Biochemist: The target is 2,3-bisphosphoglycerate-dependent phosphoglycerate mutase: MHTSIYMVRHGESPTNEGNHNERTRGLTEKGKRDALQVAETLKQEEIEVFVSSPYLRAILTIEDLAGASGQEVLLYEDLKERIFLNEDKRLPDEELIPLLELSFVDPDFALPGGESNADCQGRAIAVVKELLKNYKGRKIALGTHGAVMTLIMNHYDKKYDLDFLLNMSKPDVYRLDFNGEELVNVFRLWK

The starting design is a 64-residue minibinder: SRYAFYNFDYYYDDPKYAPGTEAGRLLRIIMALARLVASDLYTPAEKREIIAIIRKVIEKLAKV

Here is the predicted structure of the unmutated complex.
């Protein structure tokens, strides 16, 4: 009997405009439409458990699906995005890309105030292991972010590296099937 | 371009890292060196040496 985790990267979110708090940065109009499409894509999966990063954009991306299933979304702090320099501020993409490249060369690289890939991976995998233990045999939707999702998948298969992260869409959806704690199947469910 | 320079101060306004501060200079050095590691100008061995320098600058920054 397999446990299935449906990994959902949040939909398109506004950048820097009118929002100075990463926790409360929501979705664009396109992101909201795509969140409805996530719900449509996953409606027949009969997902039983909904968990998410506490960041609003991640919650919003799976909230319609959870609501249609009559389920609440359980929040896990450790599913939040990797902190590069400051939790409350986002660096522009052009500055983040070199940091990401360095992070995948040196997993212990971290600026003061931020965390390394190794740190972020460790905290996220602790959540995954808890879910696999507590919800064995069930279907779980997990709302999160690009770096965190990549690092979770990287723990199980090193092919999920920086190139995977840079080519992932917003949103994106992957079903991970586990036998106990062993990852046995990966399917992309998003177009 | 992928490595286009941006004015870091425009996007990050923490006074600790303002131009002219020790922390600000160290952080900007780290970012510049990270761009060298990300480039295709160096061998893997040379990149490891640049990374070692980055780690030392991070240690200095942490004490400021």
């Amino acid at each position: 009997m397999h446990t299935s985790i449906y990994m959902v990267r949040h939909g398109e979110s506004p950048t820097n405009e009118g929002n100075h708090n990463e926790r409360t940065r929501g979705l664009t109009e396109k992101g909201k439409r795509d969140a409805l499409q996530v719900a449509e894509t996953l409606k027949q999966e009969e997902i039983e458990v909904f968990v998410s990063s506490p960041y609003l954009r991640a919650i919003l991306t799976i909230e319609d699906l959870a609501g249609a299933s009559g389920q609440e979304v359980l929040l896990y702090e450790d599913l939040k995005e990797r902190i590069f320099l400051n939790e409350d501020k986002r660096l522009p993409d052009e500055e983040l890309i070199p940091l990401l490249e360095l992070s995948f060369v040196d997993p212990d690289f971290a600026l003061p105030g931020g965390e390394s890939n190794a740190d972020c991976q460790g905290r996220a995998i602790a959540v995954v292991k808890e879910l696999l233990k507590n919800y064995k045999g069930r279907k779980i939707a997990l709302g999160t972010h690009g770096a965190v999702m990549t690092l979770i998948m990287n723990h199980y298969d090193k092919k999920y590296d920086l190139d995977f992260l840079l080519n992932m869409s917003k949103p994106d959806v992957y079903r991970l099937d586990f036998n106990g704690e062993e990852l046995v199947n990966v399917f992309r469910l998003w177009k | 371009s992928r490595y286009a320079f941006y004015n870091f101060d425009y996007y990050y306004d923490d006074p600790k890292y303002a131009p002219g501060t020790e922390a600000g200079r160290l952080l900007r050095i780290i970012m510049a060196l990270a761009r060298l590691v990300a480039s295709d100008l160096y061998t893997p061995a040379e990149k490891r040496e640049i990374i070692a320098i980055i780690r030392k600058v991070i240690e200095k920054l942490a004490k400021v």

Where do they meet?

Structural biologist: At a largely hydrophobic patch formed by a target helix and its flanking loops. Binder helix 1 covers target Leu85, Leu91 and Pro92, while helices 2 and 3 cover Pro98, Leu99, Leu102, Phe109, Leu111 and Pro112. Binder Asp13, Arg35 and Arg55 form salt bridges with target Lys89, Glu95 and Asp106, respectively. All structures and outcomes here are computed, with a predicted interface score deciding each comparison in place of an experiment. Each step builds on the baseline, the best design so far.

Biochemist: The first step makes Arg2→Lys, Tyr3→Ile and Tyr6→Asn in the binder's opening loop. What happens?

Structural biologist: Of these, only Tyr6 reaches the target, grazing Glu94 and Glu95. The variant ranks about level, so the baseline stays. None of the new residues makes a lasting contact, although the binder shifts and its Tyr17 meets target Leu85. These positions probably contribute little.

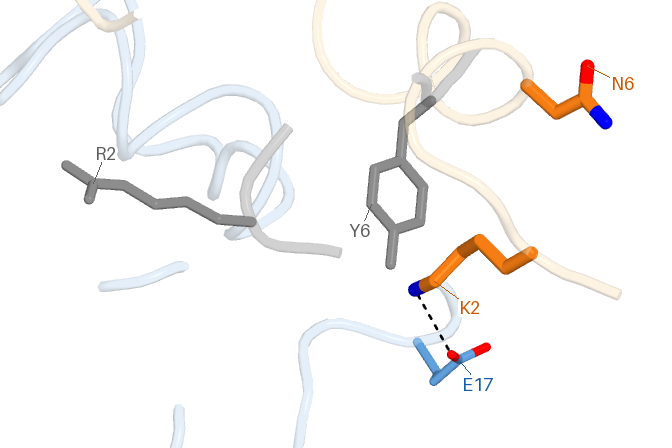
Tyr6→Asn and Arg2→Lys near target Glu17, with the old binder overlaid on the new pose; old side chains are gray, new ones orange and target residues blue. In every panel, a dashed line is a polar contact in that particular model; the text follows the consensus of the predictions, so the two can differ.

Biochemist: And Ala4→Tyr, in the same loop?

Structural biologist: Ala4 has no regular partner. The score hardly moves, and the baseline holds. A shift brings binder Tyr12 onto target Leu91 and binder Tyr17 onto target Leu85, but the added ring finds nothing to rest on.

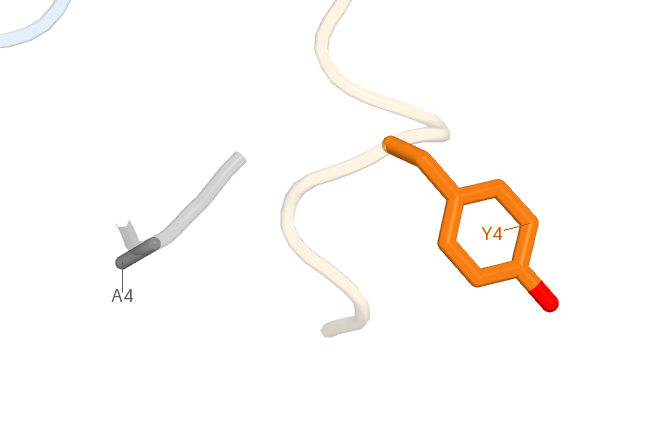
Ala4→Tyr, with the old binder overlaid on the new pose.

Biochemist: What about Phe5→Tyr, Asp9→Gln and Ile58→Val?

Structural biologist: Phe5 in the loop and Asp9 in helix 1 lack stable contacts, while Ile58 in helix 3 lies against target Phe109. This design ranks better and becomes the baseline. Val58 and binder Ala62 now meet target Pro112, and binder Tyr17 reaches target Leu85. The smaller valine may let helix 3 settle differently, but its effect is not separated from the other two.

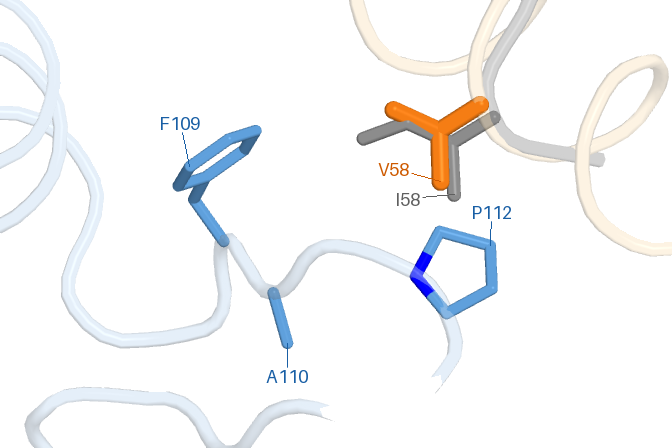
Ile58→Val beside target Phe109, Ala110 and Pro112.

Biochemist: Tyr10→Phe removes a hydroxyl from helix 1. How does it compare?

Structural biologist: Tyr10 has no consistent contact. With phenylalanine, the design is predicted to bind more tightly, and it is carried forward. The ring rests on target Leu91 and Glu95, and binder Tyr12 gains a hydrogen bond to the target's Lys89 backbone. The ring is probably easier to bury without its polar hydroxyl.

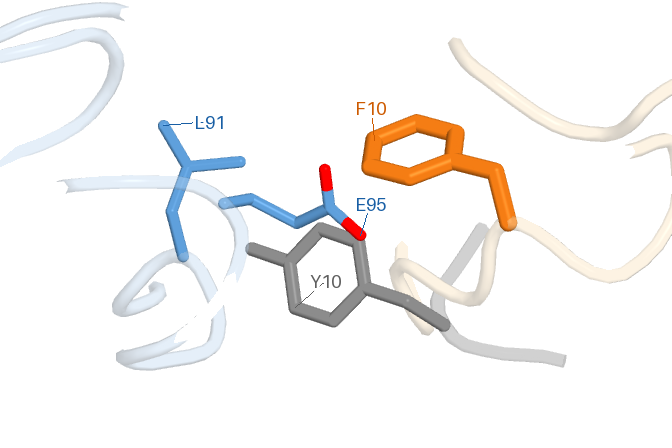
Tyr10→Phe near target Leu91 and Glu95, with the old binder overlaid on the new pose.

Biochemist: What does Tyr12→Glu do, in that same helix?

Structural biologist: Besides making that hydrogen bond, Tyr12 touches target Leu85, Lys89 and Leu91. The variant scores far below the baseline. Glu12 holds none of those contacts, and the shifted binder loses its Arg35 salt bridge to target Glu95. A carboxylate is presumably a poor replacement for a ring lying between leucines.

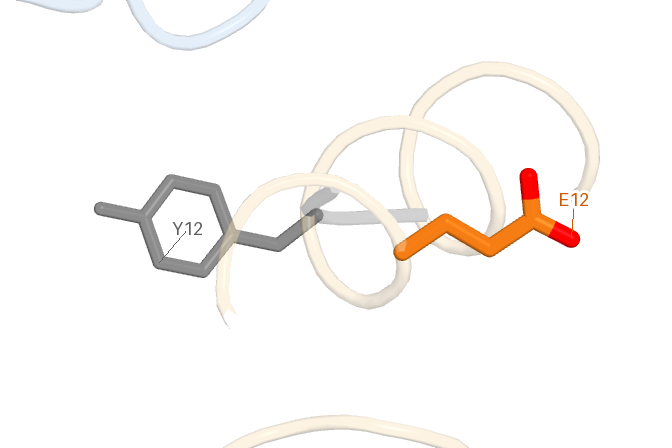
Tyr12→Glu, with the old binder superimposed on the new pose.

Biochemist: Next come Phe10→Ile, Leu27→Val and Leu61→Gly, one in each helix.

Structural biologist: Phe10 contacts target Leu91 and Glu95, Leu27 meets target Leu111, and Leu61 meets target Pro112. The result ranks far worse, and the binder cannot be placed reliably. Shrinking three hydrophobic contacts may remove too much packing, and glycine can also destabilize a helix.

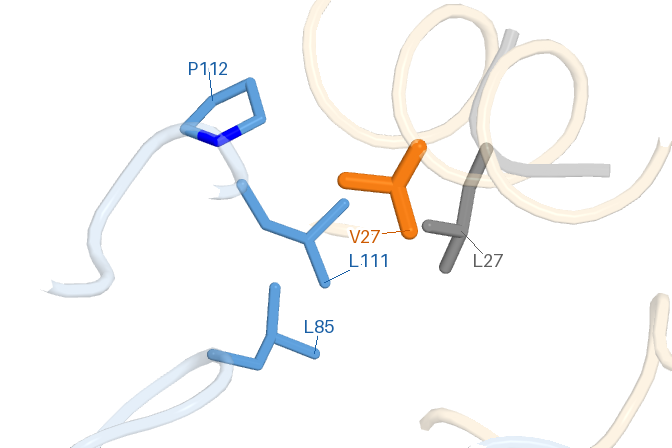
Leu27→Val near target Leu85, Leu111 and Pro112.

Biochemist: How about Asp13→Gln, Val58→Ala and Leu61→Phe?

Structural biologist: Asp13 in helix 1 has a backbone hydrogen bond with target Lys89, while Val58 and Leu61 together cover target Leu111 and Pro112. This combination is far inferior by the score. There is no dependable arrangement to inspect, so it is only a guess that the resized side chains spoil the fit of helix 3.

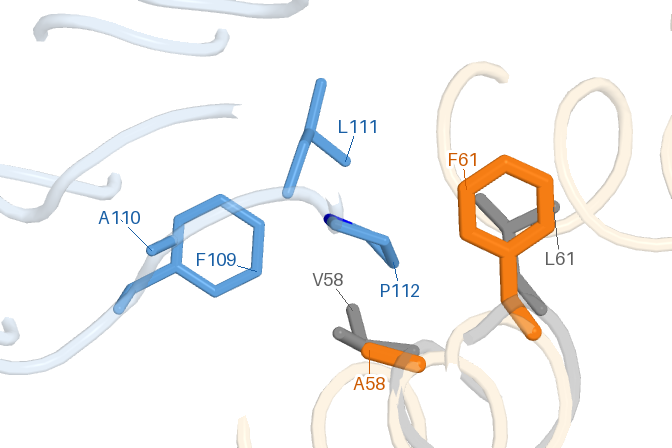
Val58→Ala and Leu61→Phe beside target Phe109, Ala110, Leu111 and Pro112.

Biochemist: And Asp13→Gly, Val58→Phe and Ala62→Thr?

Structural biologist: Asp13 and Val58 start with those same contacts, and Ala62 sits against target Pro112. The design is predicted to bind far more weakly, and its placement is again uncertain. Larger residues may crowd the target loop, or glycine may loosen helix 1.

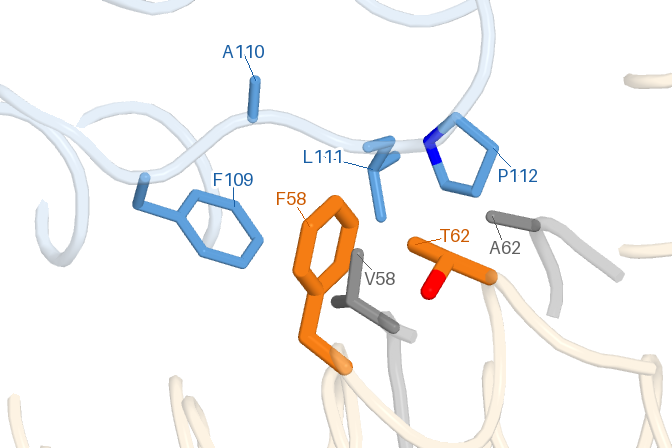
Val58→Phe and Ala62→Thr beside target Phe109, Ala110, Leu111 and Pro112.

Biochemist: What happens with Phe10→Asp alone?

Structural biologist: It replaces the ring lying on target Leu91 and Glu95. The variant ranks worse. Asp10 makes no lasting contact, and binder Tyr12 lets go of target Lys89, which trades its hydrogen bond with binder Asp13 for a salt bridge. A negative charge probably suits neither the leucine nor the glutamate.

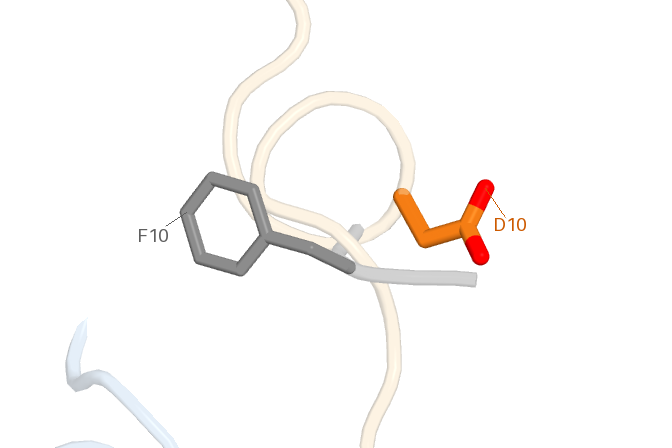
Phe10→Asp, with the old binder overlaid on the new pose.

Biochemist: Then Tyr12→Phe, Ile54→Thr and Ala62→Met?

Structural biologist: Tyr12 holds the target loop around Lys89. In helix 3, Ile54 lies on target Leu102 and Phe109, and Ala62 on target Pro112. This scores far below the baseline. Phe12 keeps only target Leu85, Thr54 just brushes its partners, and Met62 still reaches the proline. Losing the tyrosine's hydrogen bond and putting polar threonine against a hydrophobic surface could both contribute.

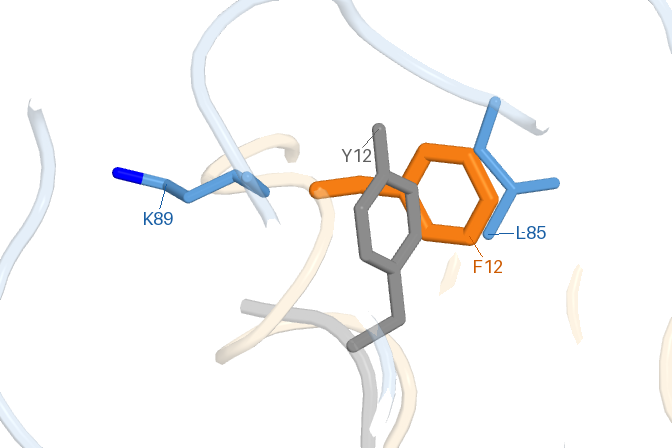
Tyr12→Phe near target Leu85 and Lys89, with the old binder overlaid on the new pose.

Biochemist: What if Tyr12→Phe comes with Phe10→Leu and Arg35→Glu?

Structural biologist: Both original rings touch target Leu91, and Arg35 in helix 2 pairs with target Glu95 while leaning on Pro98. The variant is inferior by the score. Leu10 only grazes the target, Phe12 disengages, and Glu35 keeps the proline contact without the salt bridge. Reduced packing and charge repulsion are both plausible causes.

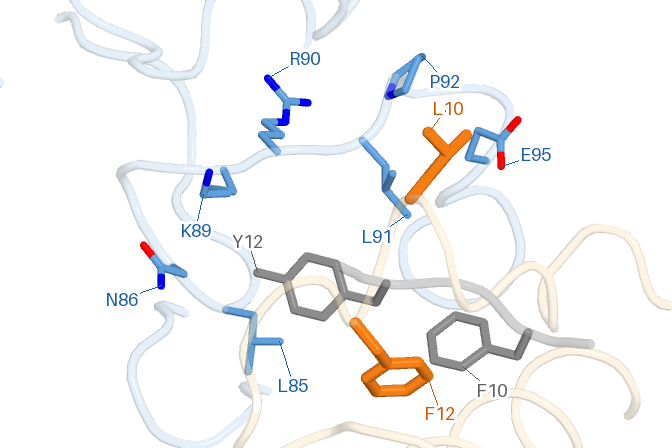
Tyr12→Phe and Phe10→Leu amid target residues including Leu85, Lys89, Leu91 and Glu95.

Biochemist: How do Gln9→Asp, Asp14→Tyr and Met31→Val fare?

Structural biologist: Gln9 has no stable partner. Asp14, in the loop after helix 1, skims target Asn86 and Lys89, and Met31 in helix 2 contacts target Glu95 and Leu99. The design scores above the baseline and replaces it.

Tyr14 lies against target Leu85 and Glu87 and hydrogen-bonds to the backbone of Glu87 and Asp88. Val31 adds target Pro98, while Asp9 stays free. As the binder shifts, its Phe10 exchanges target Glu95 for Arg90 and Pro92, and its Tyr12 loses both target Leu85 and the hydrogen bond. Tyr14 may take over the hold on this loop, though the compact valine could matter too.

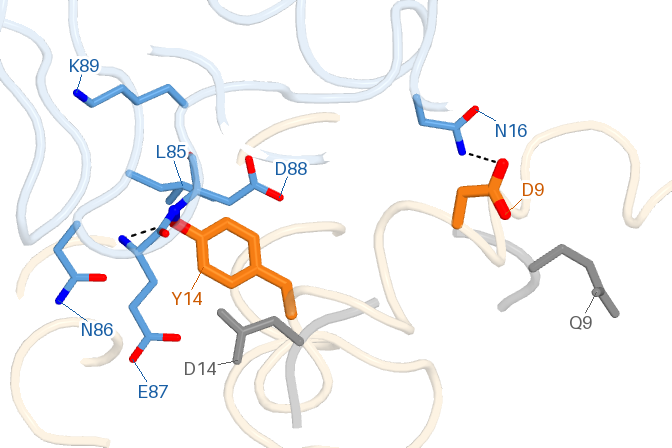
Asp14→Tyr and Gln9→Asp with target residues including Leu85, Glu87, Asp88 and Lys89.

Biochemist: And Ala34→Phe, in helix 2?

Structural biologist: Ala34 sits against target Pro98 and Leu102. The variant is predicted to bind more weakly. The binder docks differently, leaving Phe34 without a consistent contact, which suggests that the original arrangement has no room for a ring.

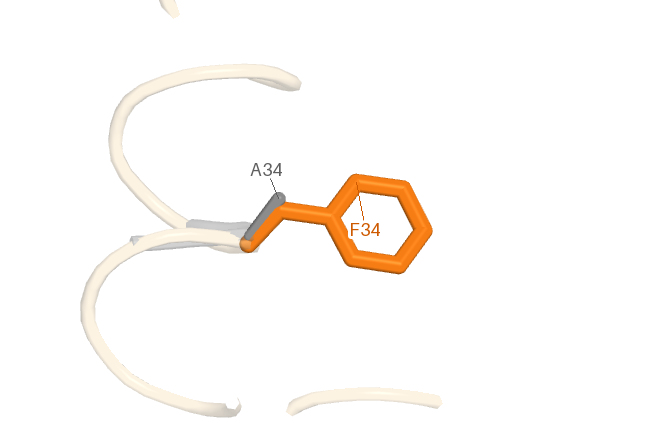
Ala34→Phe, with the old binder superimposed on the new pose.

Biochemist: What about Ala62→Arg?

Structural biologist: Ala62 touches target Pro112 from the end of helix 3. The ranking is essentially unchanged, so the baseline stays. Arg62 keeps that contact, and binder Asn7 gains a hydrogen bond to target Glu94. The long side chain can probably direct its charge toward solvent.

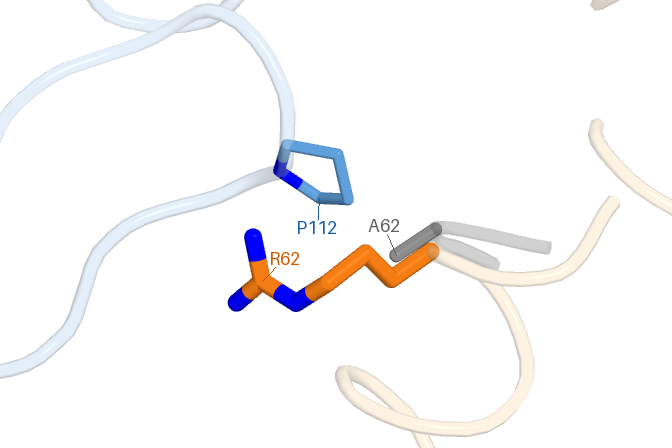
Ala62→Arg beside target Pro112.

Biochemist: Next are Val31→Leu, Arg35→Ser and Ala62→Glu.

Structural biologist: Val31 contacts target Glu95, Pro98 and Leu99. Arg35 bonds to the target's Glu94 backbone and leans on Pro98, while Ala62 meets target Pro112. The design ranks worse. It adopts another orientation, with Leu31 and Glu62 disengaged and Ser35 hydrogen-bonded to target Glu95. Losing arginine's reach may matter, but the contacts do not single out a cause.

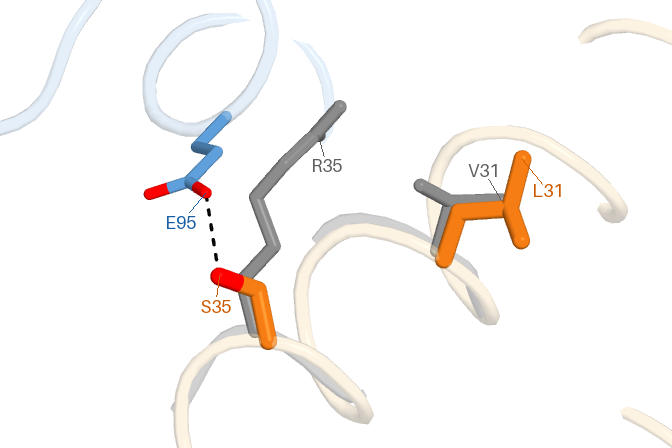
Val31→Leu and Arg35→Ser near target Glu95, with the old binder overlaid on the new pose.

Biochemist: And Phe10→Tyr, Tyr14→Asn and Val31→Ile?

Structural biologist: Phe10 covers target Arg90, Leu91 and Pro92, Tyr14 holds the loop around target Glu87, and Val31 rests on the target helix. This scores below the baseline. Tyr10 moves to target Thr15 and Glu17, Asn14 touches only target Lys89, and Ile31 loses target Pro98. The result fits the earlier preference for phenylalanine at position 10, although all three substitutions give up contacts.

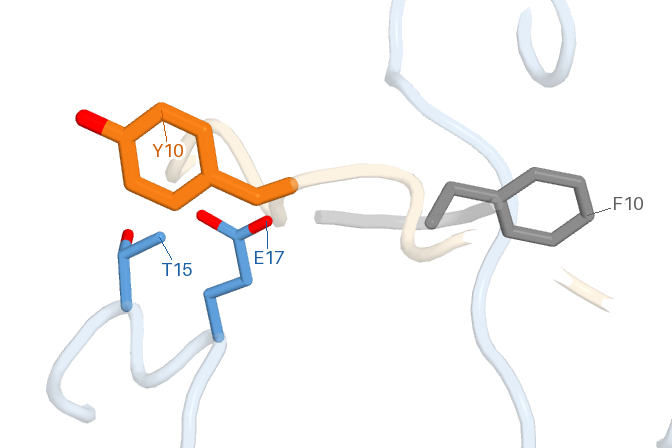
Phe10→Tyr near target Thr15 and Glu17, with the old binder overlaid on the new pose.

Biochemist: What do Asp9→His, Leu27→Tyr and Arg35→Lys do?

Structural biologist: Asp9 is free, Leu27 touches target Leu111, and Arg35 engages target Glu94 and Pro98. The design roughly ties with the baseline and is not kept. Tyr27 retains target Leu111, adds Leu99 and Glu95, and hydrogen-bonds to the latter. His9 skims target Glu17 and His20, while Lys35 loses the backbone bond. Gains and losses may cancel.

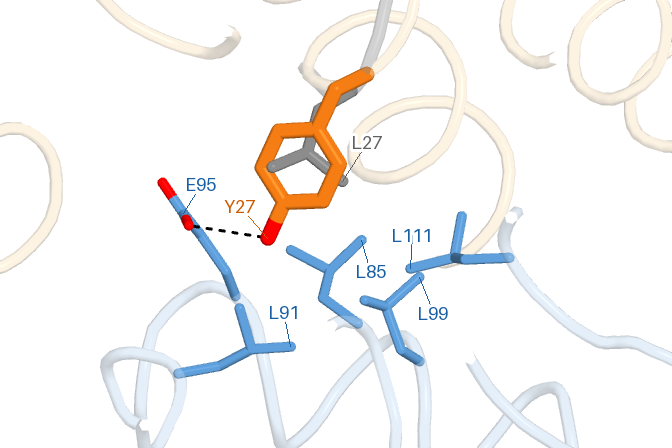
Leu27→Tyr among target Leu85, Leu91, Glu95, Leu99 and Leu111.

Biochemist: Which design is best overall?

Structural biologist: The one carrying Phe5→Tyr, Tyr10→Phe, Asp14→Tyr, Met31→Val and Ile58→Val, with position 9 back to aspartate. It ranks far better than the start, and its interface is predicted with confidence.

Its sequence is: SRYAYYNFDFYYDYPKYAPGTEAGRLLRIIVALARLVASDLYTPAEKREIIAIIRKVVEKLAKV

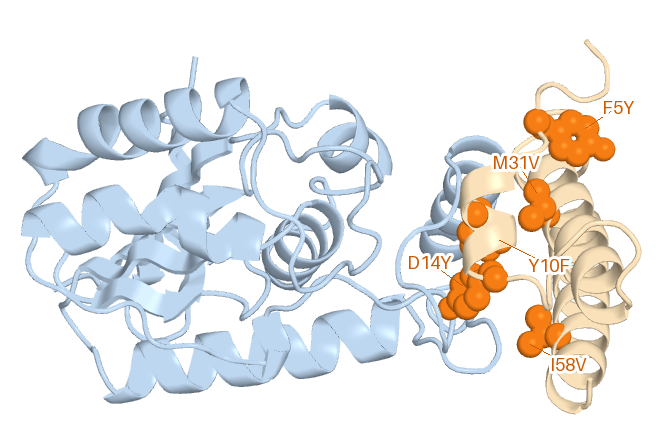
The final complex, with the target pale blue, the binder pale orange and side chains that differ from the start as orange spheres.

Biochemist: So what does this target want from a binder?

Structural biologist: The predictions favor aromatic residues against the target loop from Leu85 to Pro92: phenylalanine at binder position 10, and a tyrosine that can hydrogen-bond to the loop's backbone. Binder Tyr12 fills that role in an earlier baseline, and Tyr14 does so in the best design.

Against the target helix, they favor compact hydrophobic residues, binder Ala34 and possibly Val31, alongside Ile51 and Ile54. Binder Leu27, Ile30, Val58 and Leu61 give nonpolar cover to target Phe109, Leu111 and Pro112. Binder Arg35 and Arg55 add polar links to the target's Glu94 backbone and Asp106, respectively. Position 62 tolerates arginine, and the first few residues seem to matter little.

The clearest things to avoid are acidic residues at binder positions 10 and 12 and a bulky ring at 34. Polar threonine at 54, glycine at 61, and alanine or phenylalanine at 58 also look unfavorable, though those warnings come only from combined substitutions.